# Redesigning a nanobody against a Synechococcus protein

The target is a putative pterin-4-alpha-carbinolamine dehydratase from Synechococcus.

Target sequence: MARLLNDSELKELPSILPGWQVQDGKIKRTWRFNDFSEAFAFMVRVAMAAEQLGHHPDWSNSWNKVSIELVCHDLGGISDLDINLAKQINQICP

Starting nanobody, numbered sequentially along the chain: QVQLQESGGGSVQAGGSLTLSCAASGYIFDISTTGWFRQAPGKENEGVAAISADSSSTTYADSVKGRFTISRDNAKDTVYLRMNSLKPEDTAIYYCASSLFDSFDRAFFAYWGQGTQVTVSS

This is the structural model for those sequences.
Amino acid sequence: MARLLNDSELKELPSILPGWQVQDGKIKRTWRFNDFSEAFAFMVRVAMAAEQLGHHPDWSNSWNKVSIELVCHDLGGISDLDINLAKQINQICP
Amino acid sequence: QVQLQESGGGSVQAGGSLTLSCAASGYIFDISTTGWFRQAPGKENEGVAAISADSSSTTYADSVKGRFTISRDNAKDTVYLRMNSLKPEDTAIYYCASSLFDSFDRAFFAYWGQGTQVTVSS
């Protein structure tokens, strides 16, 4: 069940989500890999985690660059599902 | 959906031992801190012990340090609280709880089990 983060939780995000920025009511992070194959493999692993969780990113890829944004569109803000997926993504590629 | 289920509660004489289990659903377990909290009659809910997702950090309340041990088995999605040298003061409803944050603060635990009774008689 998705729920929005409260103000105290939002303040703690940098401590649990290294590499992610809170911007425009979303959490965002960008990766650069050695080549497209590594970037795409990363995206495949993220896609599997997202599908299993039932929560999906807004993302883009250009060659070796992957940019990911997470927000719960239904709730209009950063939710516990966004944090969950972000943590899993960090486990895939720190 | 996060679900937590406690088991292992019961009655024991002072000085005895019990092991509580907290079974968690799904892969959220691998990224969550799990804590044990307890509430004795007429008292506030208090933190007992917590273990980080990778087991690298454990925290204990002073009142149980040296007697209780928290551990986790990620293959079984289960956290254990081994309680030794039990005292009547340990009598309470024990709850497991889960948090996506690295905190022992009760306010950051969003997911709670139903509780299991532990009764220690003298």

Every structure and outcome described here is a prediction, and none rests on measurement.

## L100S and A110D

What happens when L100S and A110D make the nanobody's CDR3 loop more polar? The variant scores below its parent, the starting design. Leu100 lies against target Asp80 and Ile83, with a backbone hydrogen bond to Lys87, while Ala110 only grazes target Arg3. The variant has no reliable pose, but serine probably offers too little hydrophobic surface to replace leucine.

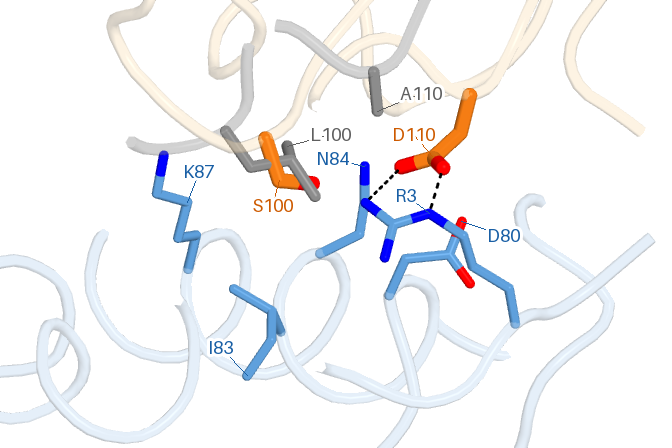
L100S and A110D near target Arg3, Asp80, Ile83 and Lys87, with old side chains gray, new ones orange and target residues blue. The close-ups each come from a single predicted structure, whose polar contacts are dashed; only those that persist from model to model count as bonds in the text.

## I31V and L100D

How does I31V in CDR1 fare alongside L100D? Predicted affinity falls. The parent's Ile31 rests on target Asn84, Lys87 and Gln88, and its backbone also bonds to Lys87. No dependable pose emerges, though valine could leave a gap and Asp100 could repel target Asp80.

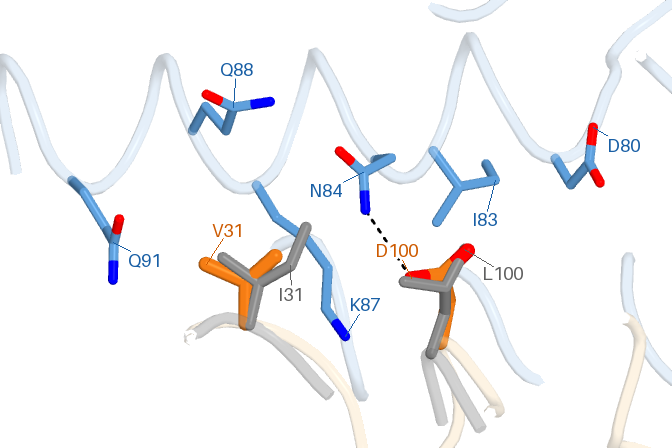
I31V and L100D with target Asp80, Ile83, Asn84, Lys87 and Gln88.

## I28V and F108V

What comes of two smaller side chains, I28V in CDR1 and F108V in CDR3? The variant scores above the parent and takes its place. Val28, like isoleucine, just brushes target Asn84. Phe108 covered target Ser8, Glu9 and Glu12, whereas Val108 keeps only Glu9, and the nanobody's Ile31 loses target Gln88.

However, the nanobody's Asp102 and Ser103 gain hydrogen bonds to target Glu12. These may outweigh the lost packing, though neither change can be credited alone.

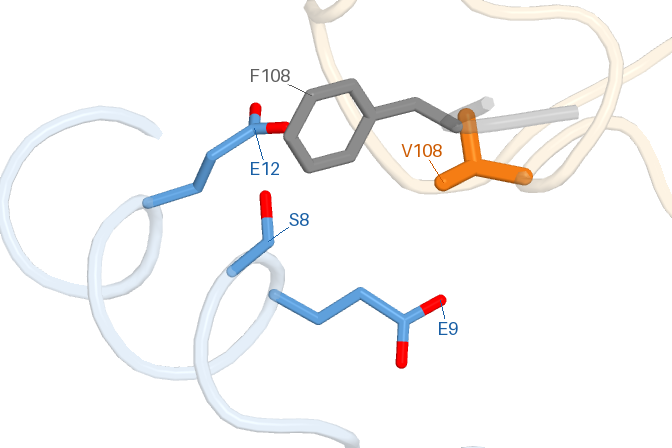
F108V with target Ser8, Glu9 and Glu12.

## Y27F and F101W

Does it help to exchange aromatic rings through Y27F and F101W? The pair is predicted to diminish binding sharply. In the parent, CDR1's Tyr27 touches target Gln52, Leu53 and Gln88, and CDR3's Phe101 nestles among target Leu5, Glu9, Glu12 and Ile16. Tryptophan may be too large for that space, but the variant's placement is too uncertain to tell.

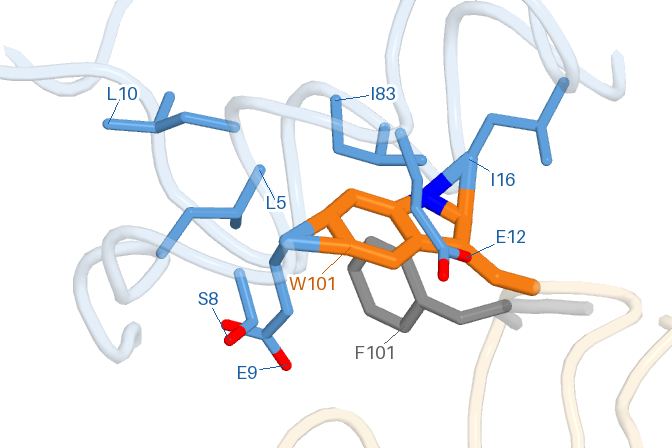
F101W with target Leu5, Glu9, Glu12 and Ile16.

## V28I, L100I and V108D

What if V28I is combined with L100I and V108D? The variant scores far below the parent. The nanobody's Val28 is peripheral, but Leu100 sits on target Ile83 and Asn84, and Val108 on target Glu9. Without a reliable pose, the causes are guesses: isoleucine branches closer to the backbone than leucine, and Asp108 brings negative charge toward a glutamate.

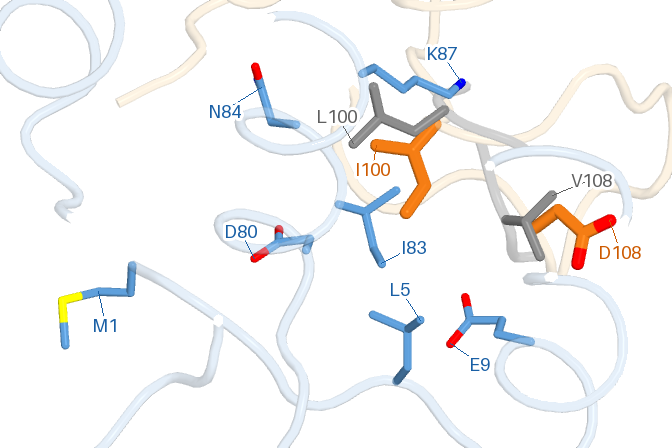
L100I and V108D with target Glu9, Ile83, Asn84 and Lys87.

## S32Y and D102K

What follows from S32Y in CDR1 and the charge reversal D102K in CDR3? Predicted affinity rises greatly, making this the new parent. Ser32 had no stable contact, while Tyr32 reaches far enough to hydrogen-bond to target Asn84. Lys102 keeps aspartate's backbone bond to target Glu12 and its packing on Ile16, and positive charge plausibly suits this acidic helix better.

The nanobody's Val28 and Ile31 also settle onto target Gln88, while Ser103 gives up its side-chain bond to Glu12. How the two changes share the gain is unknown.

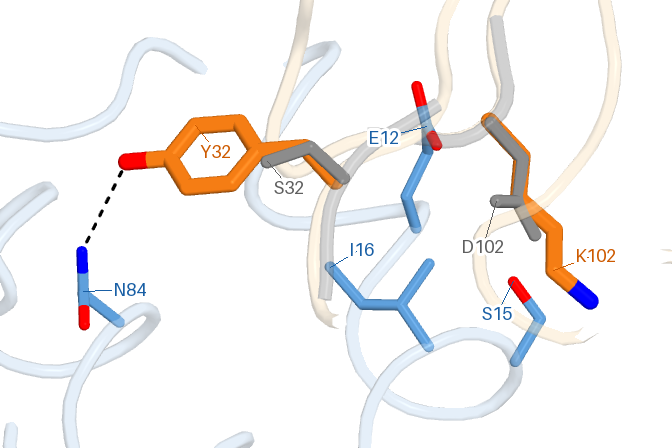
D102K and S32Y with target Glu12, Ser15, Ile16 and Asn84.

## V28T, D30N and K102S

How do the neutral polar replacements V28T, D30N and K102S perform? Together they are expected to hurt. Thr28 leaves target Gln88 and only grazes Met1, Asn30 loses Asp30's hydrogen bonds to target Gln91, and Ser102 lets go of target Glu12 and Ile16. The nanobody shifts, with Tyr32 finding target Arg3 and Asp80 as Ile31 loses Lys87 and Gln88. The new contacts apparently cannot make up for the old.

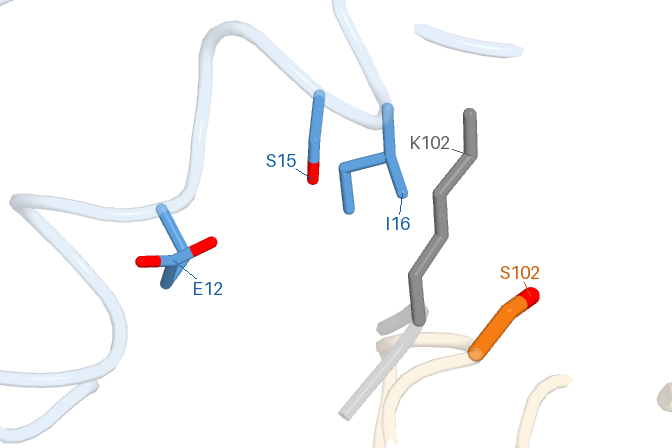
K102S with target Glu12, Ser15 and Ile16.

## I31T and L100G

What is the effect of I31T with L100G? The variant scores well below the parent. Both nanobody positions keep their backbone bonds to target Lys87, and Thr31 adds a side-chain bond. Yet threonine lacks isoleucine's packing on target Asn84, Gln88 and Gln91, and glycine cannot cover Asp80, Ile83 and Asn84. The pose shifts, trading other bonds as well. Holding Lys87 seems insufficient without the surrounding packing.

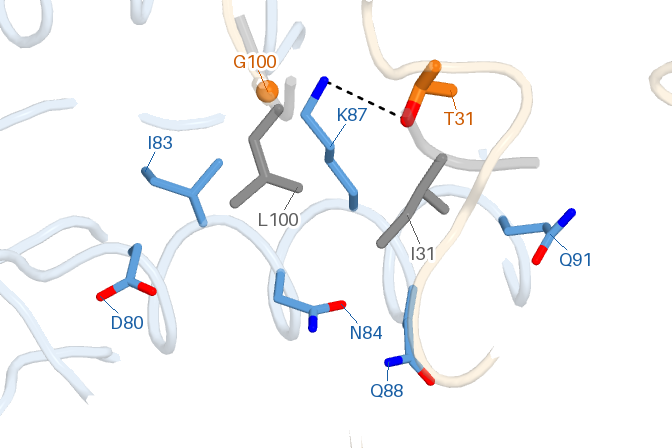
I31T and L100G with target Ile83, Asn84, Lys87, Gln88 and Gln91.

## D30K, L100F and F101L

Suppose D30K accompanies L100F and F101L, which swap two neighboring side chains: what then? Predicted affinity falls steeply, and no trustworthy pose is found. Lysine removes the carboxylate that bonded to target Gln91. The swap preserves hydrophobicity, but the surfaces at target Ile83 and Ile16 may each require a particular shape.

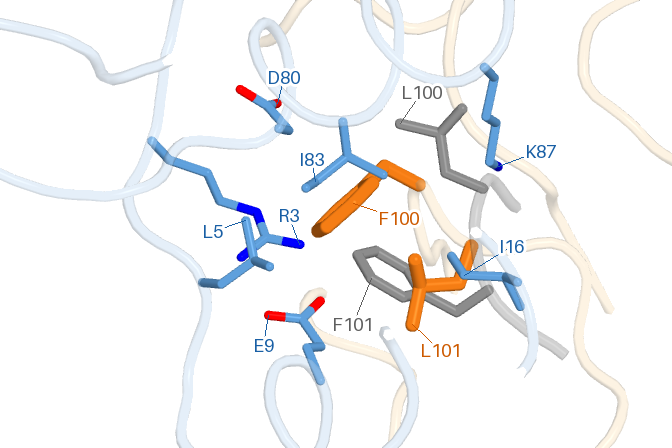
L100F and F101L with target Leu5, Glu9, Ile16, Asp80 and Ile83.

## I31S and K102F

Where do I31S and K102F lead? They are expected to hurt considerably. Serine is much smaller than the isoleucine spanning target Asn84 through Gln91, and phenylalanine removes the positive charge near target Glu12. Either could matter, as the variant cannot be placed with confidence.

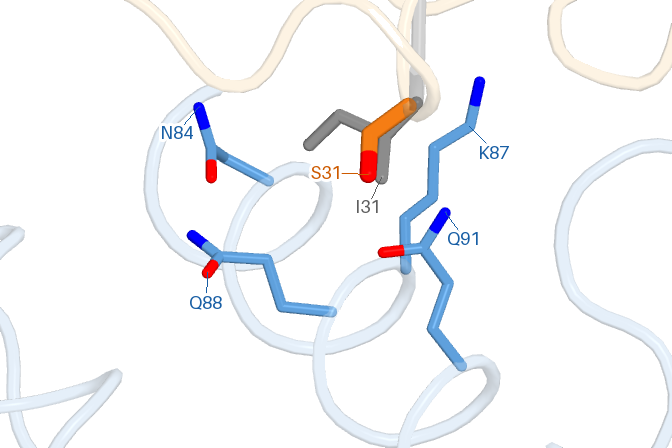
I31S, laid onto the parent's pose, with target Asn84, Lys87, Gln88 and Gln91.

## Y32G and L100I

How does the nanobody respond to Y32G with L100I? Binding is predicted to diminish greatly. Gly32 loses tyrosine's bond to target Asn84. Ile100 retains target Ile83 and the backbone bond to Lys87, but not Asp80 or Asn84. The nanobody adopts a different pose, perhaps because two of its holds on Asn84 go at once.

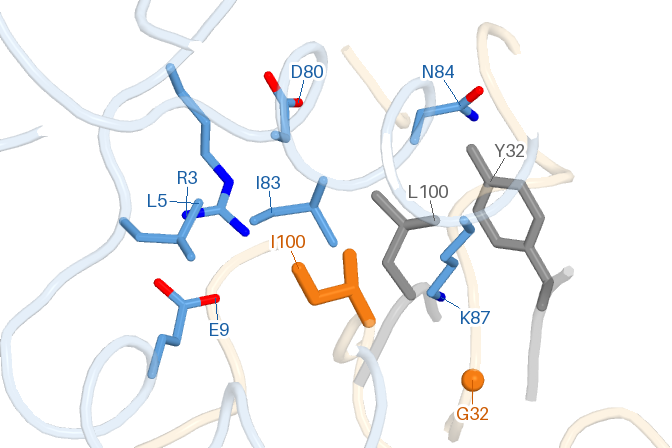
L100I and Y32G with target Asp80, Ile83, Asn84 and Lys87.

## F101G and K102N

What do the adjacent changes F101G and K102N do? The variant scores far below the parent. Of the four target residues around Phe101, glycine only skims Ile16. Asn102 leaves target Glu12 and Ile16 and merely brushes Lys87 in a different pose. This stretch of CDR3 appears to anchor the nanobody on the Glu12 helix.

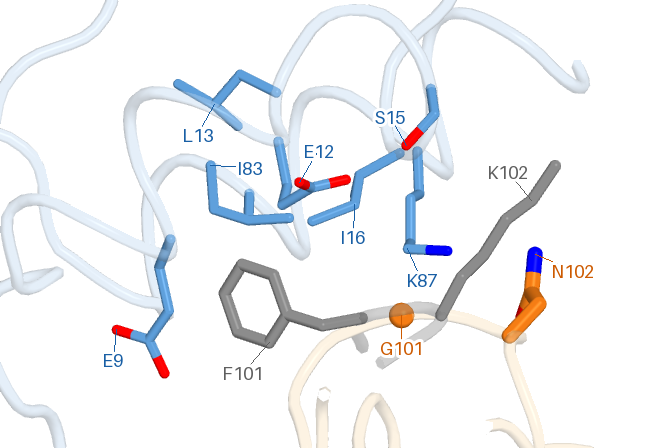
F101G and K102N with target Glu9, Glu12, Ile16 and Lys87.

## V28H and V108H

What happens when V28H and V108H replace two valines with histidine? Predicted affinity drops a long way. The valines rest on target Gln88 and Glu9, respectively. A polar ring may suit one of these sites poorly, but no reliable pose shows which.

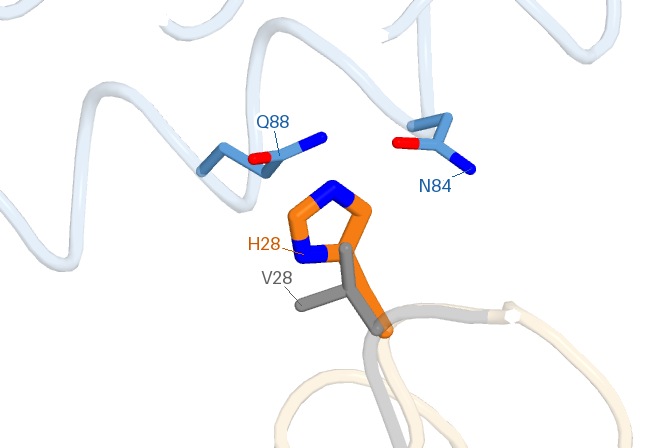
V28H, laid onto the parent's pose, with target Asn84 and Gln88.

## D30S, L100Y and V108T

How do three hydroxyl-bearing side chains, from D30S, L100Y and V108T, work out? They are expected to hurt badly, and the pose is unresolved. Ser30 may not reproduce aspartate's bonding to target Gln91, Tyr100 may crowd target Ile83, and Thr108 makes the contact with target Glu9 more polar.

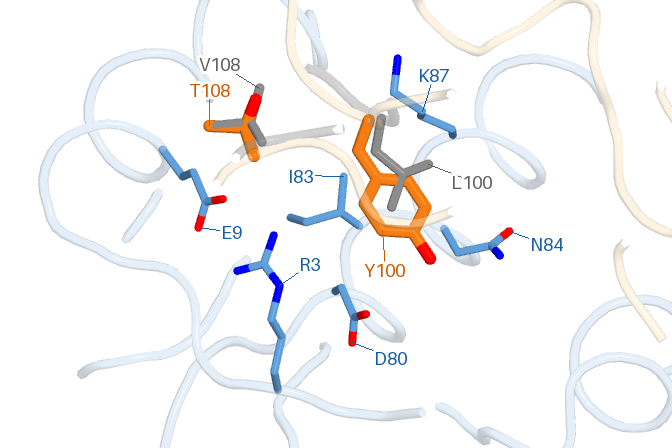
L100Y and V108T with target Glu9, Asp80, Ile83 and Asn84.

## L100I and V108Q

What about L100I paired with V108Q? This variant lands far below the parent's score. Ile100 touches target Ile83, Asn84 and Lys87 but loses Asp80, and Gln108 only skims target Ser8, Glu9 and Glu12. As the pose shifts, the nanobody's Asp30 loses its backbone bond to Gln91 and Ile31 loses Gln88. Changes in CDR3 can thus disturb CDR1.

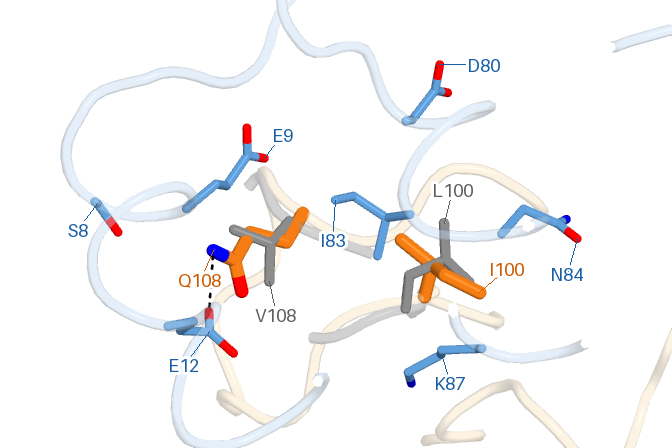
L100I and V108Q with target Ser8, Glu9, Glu12, Asp80 and Ile83.

## I31T, K102R and S103G

What results from I31T, K102R and S103G? The trio is predicted to diminish binding substantially, with no credible pose. Arginine keeps the positive charge near target Glu12, and glycine could still make Ser103's backbone bond, though it may loosen the loop. Threonine may again sacrifice packing around target Gln88.

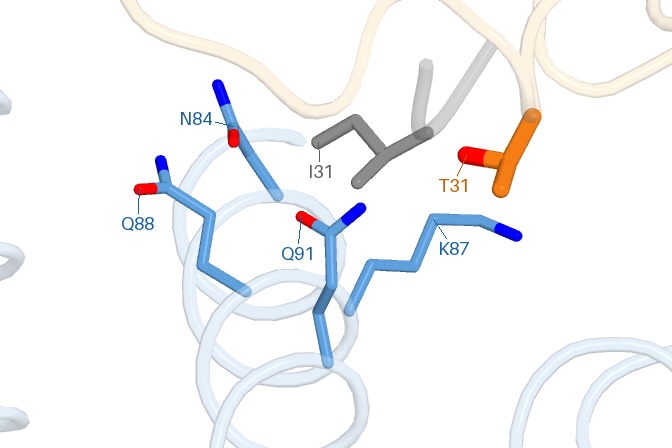
I31T with target Asn84, Lys87, Gln88 and Gln91.

## I31K, Y32H and F101Y

How do I31K, Y32H and F101Y compare with the parent? Predicted affinity falls heavily. Lys31 could repel target Lys87, His32 might not reach target Asn84, and Tyr101 adds a hydroxyl near hydrophobic target Leu5 and Ile16. The pose is too uncertain to confirm any of these.

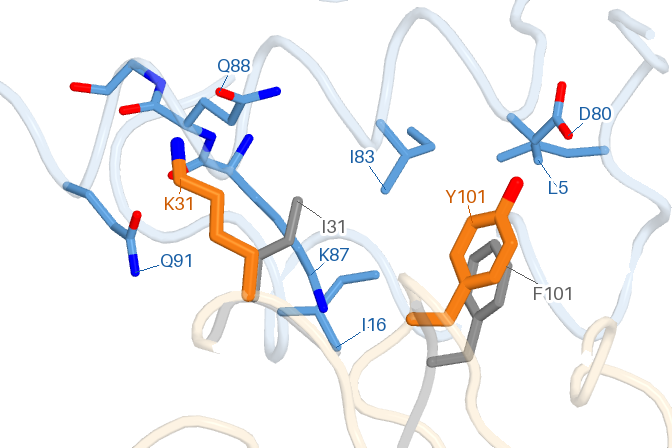
F101Y and I31K, laid onto the parent's pose, with target Leu5, Ile16, Lys87 and Gln88.

## S55G, V108F and A110S

What comes of S55G in CDR2 with V108F and A110S in CDR3? The combination is predicted to boost binding, and all three changes are kept. Position 55 has no stable target contact either way, and Ser110 just reaches target Arg3. Phe108 extends valine's contact with target Glu9 to Ser8 and Glu12. That broader packing is the likeliest explanation, though it is not isolated, and it cautions against crediting F108V for the earlier gain.

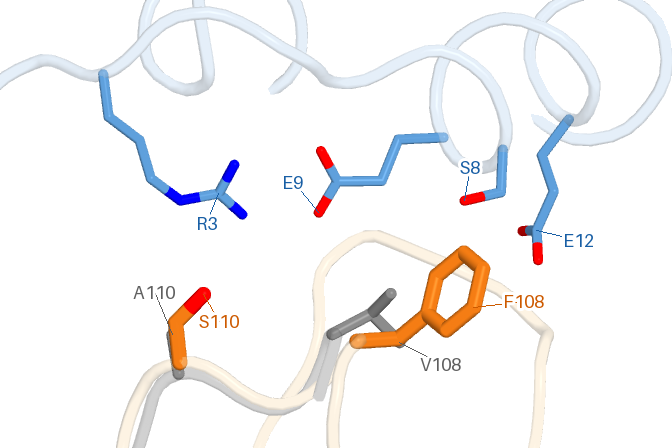
V108F and A110S with target Arg3, Ser8, Glu9 and Glu12.

## What this target wants from a binder

The best design carries I28V, S32Y, S55G, D102K and A110S. It scores far above the start and has a confidently predicted interface.

Final nanobody: QVQLQESGGGSVQAGGSLTLSCAASGYVFDIYTTGWFRQAPGKENEGVAAISADGSSTTYADSVKGRFTISRDNAKDTVYLRMNSLKPEDTAIYYCASSLFKSFDRAFFSYWGQGTQVTVSS

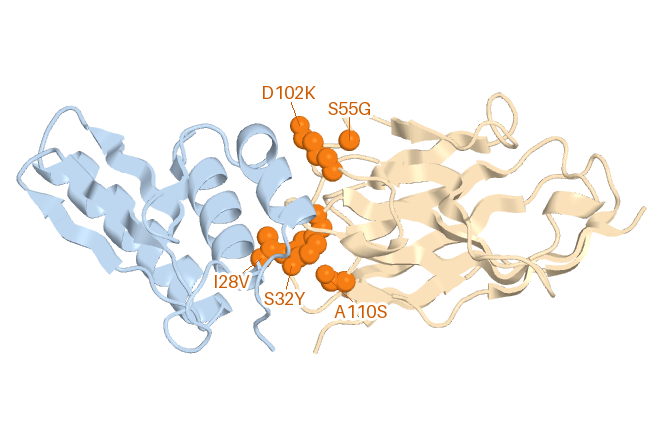
The final complex, with the target pale blue, the nanobody pale orange and side chains that differ from the start as orange spheres.

The predictions favor a nanobody that grips two helical patches. On the target's Asp80 to Gln91 stretch, they favor aliphatic Ile31 and Leu100, which pack closely while their backbones bond to Lys87. Around them, Val28 covers target Gln88, Asp30 bonds to Gln91, and Tyr32 bonds to Asn84.

On the target's Leu5 to Ile16 stretch, they favor the nanobody's Phe101 against Leu5 and Ile16, and a hydrophobic residue at 108, probably best phenylalanine, over Glu9. Lys102 and Ser103 supply backbone bonds to target Glu12, with lysine also packing on Ser15 and Ile16.

The predictions argue against shrinking, enlarging or reshaping nanobody residues 31, 100 and 101, and against polar side chains at 28 and 108. Every variant that altered those three core positions scored lower, even with conservative replacements. Each also carried other changes, so the overall pattern is firmer than the verdict on any single substitution.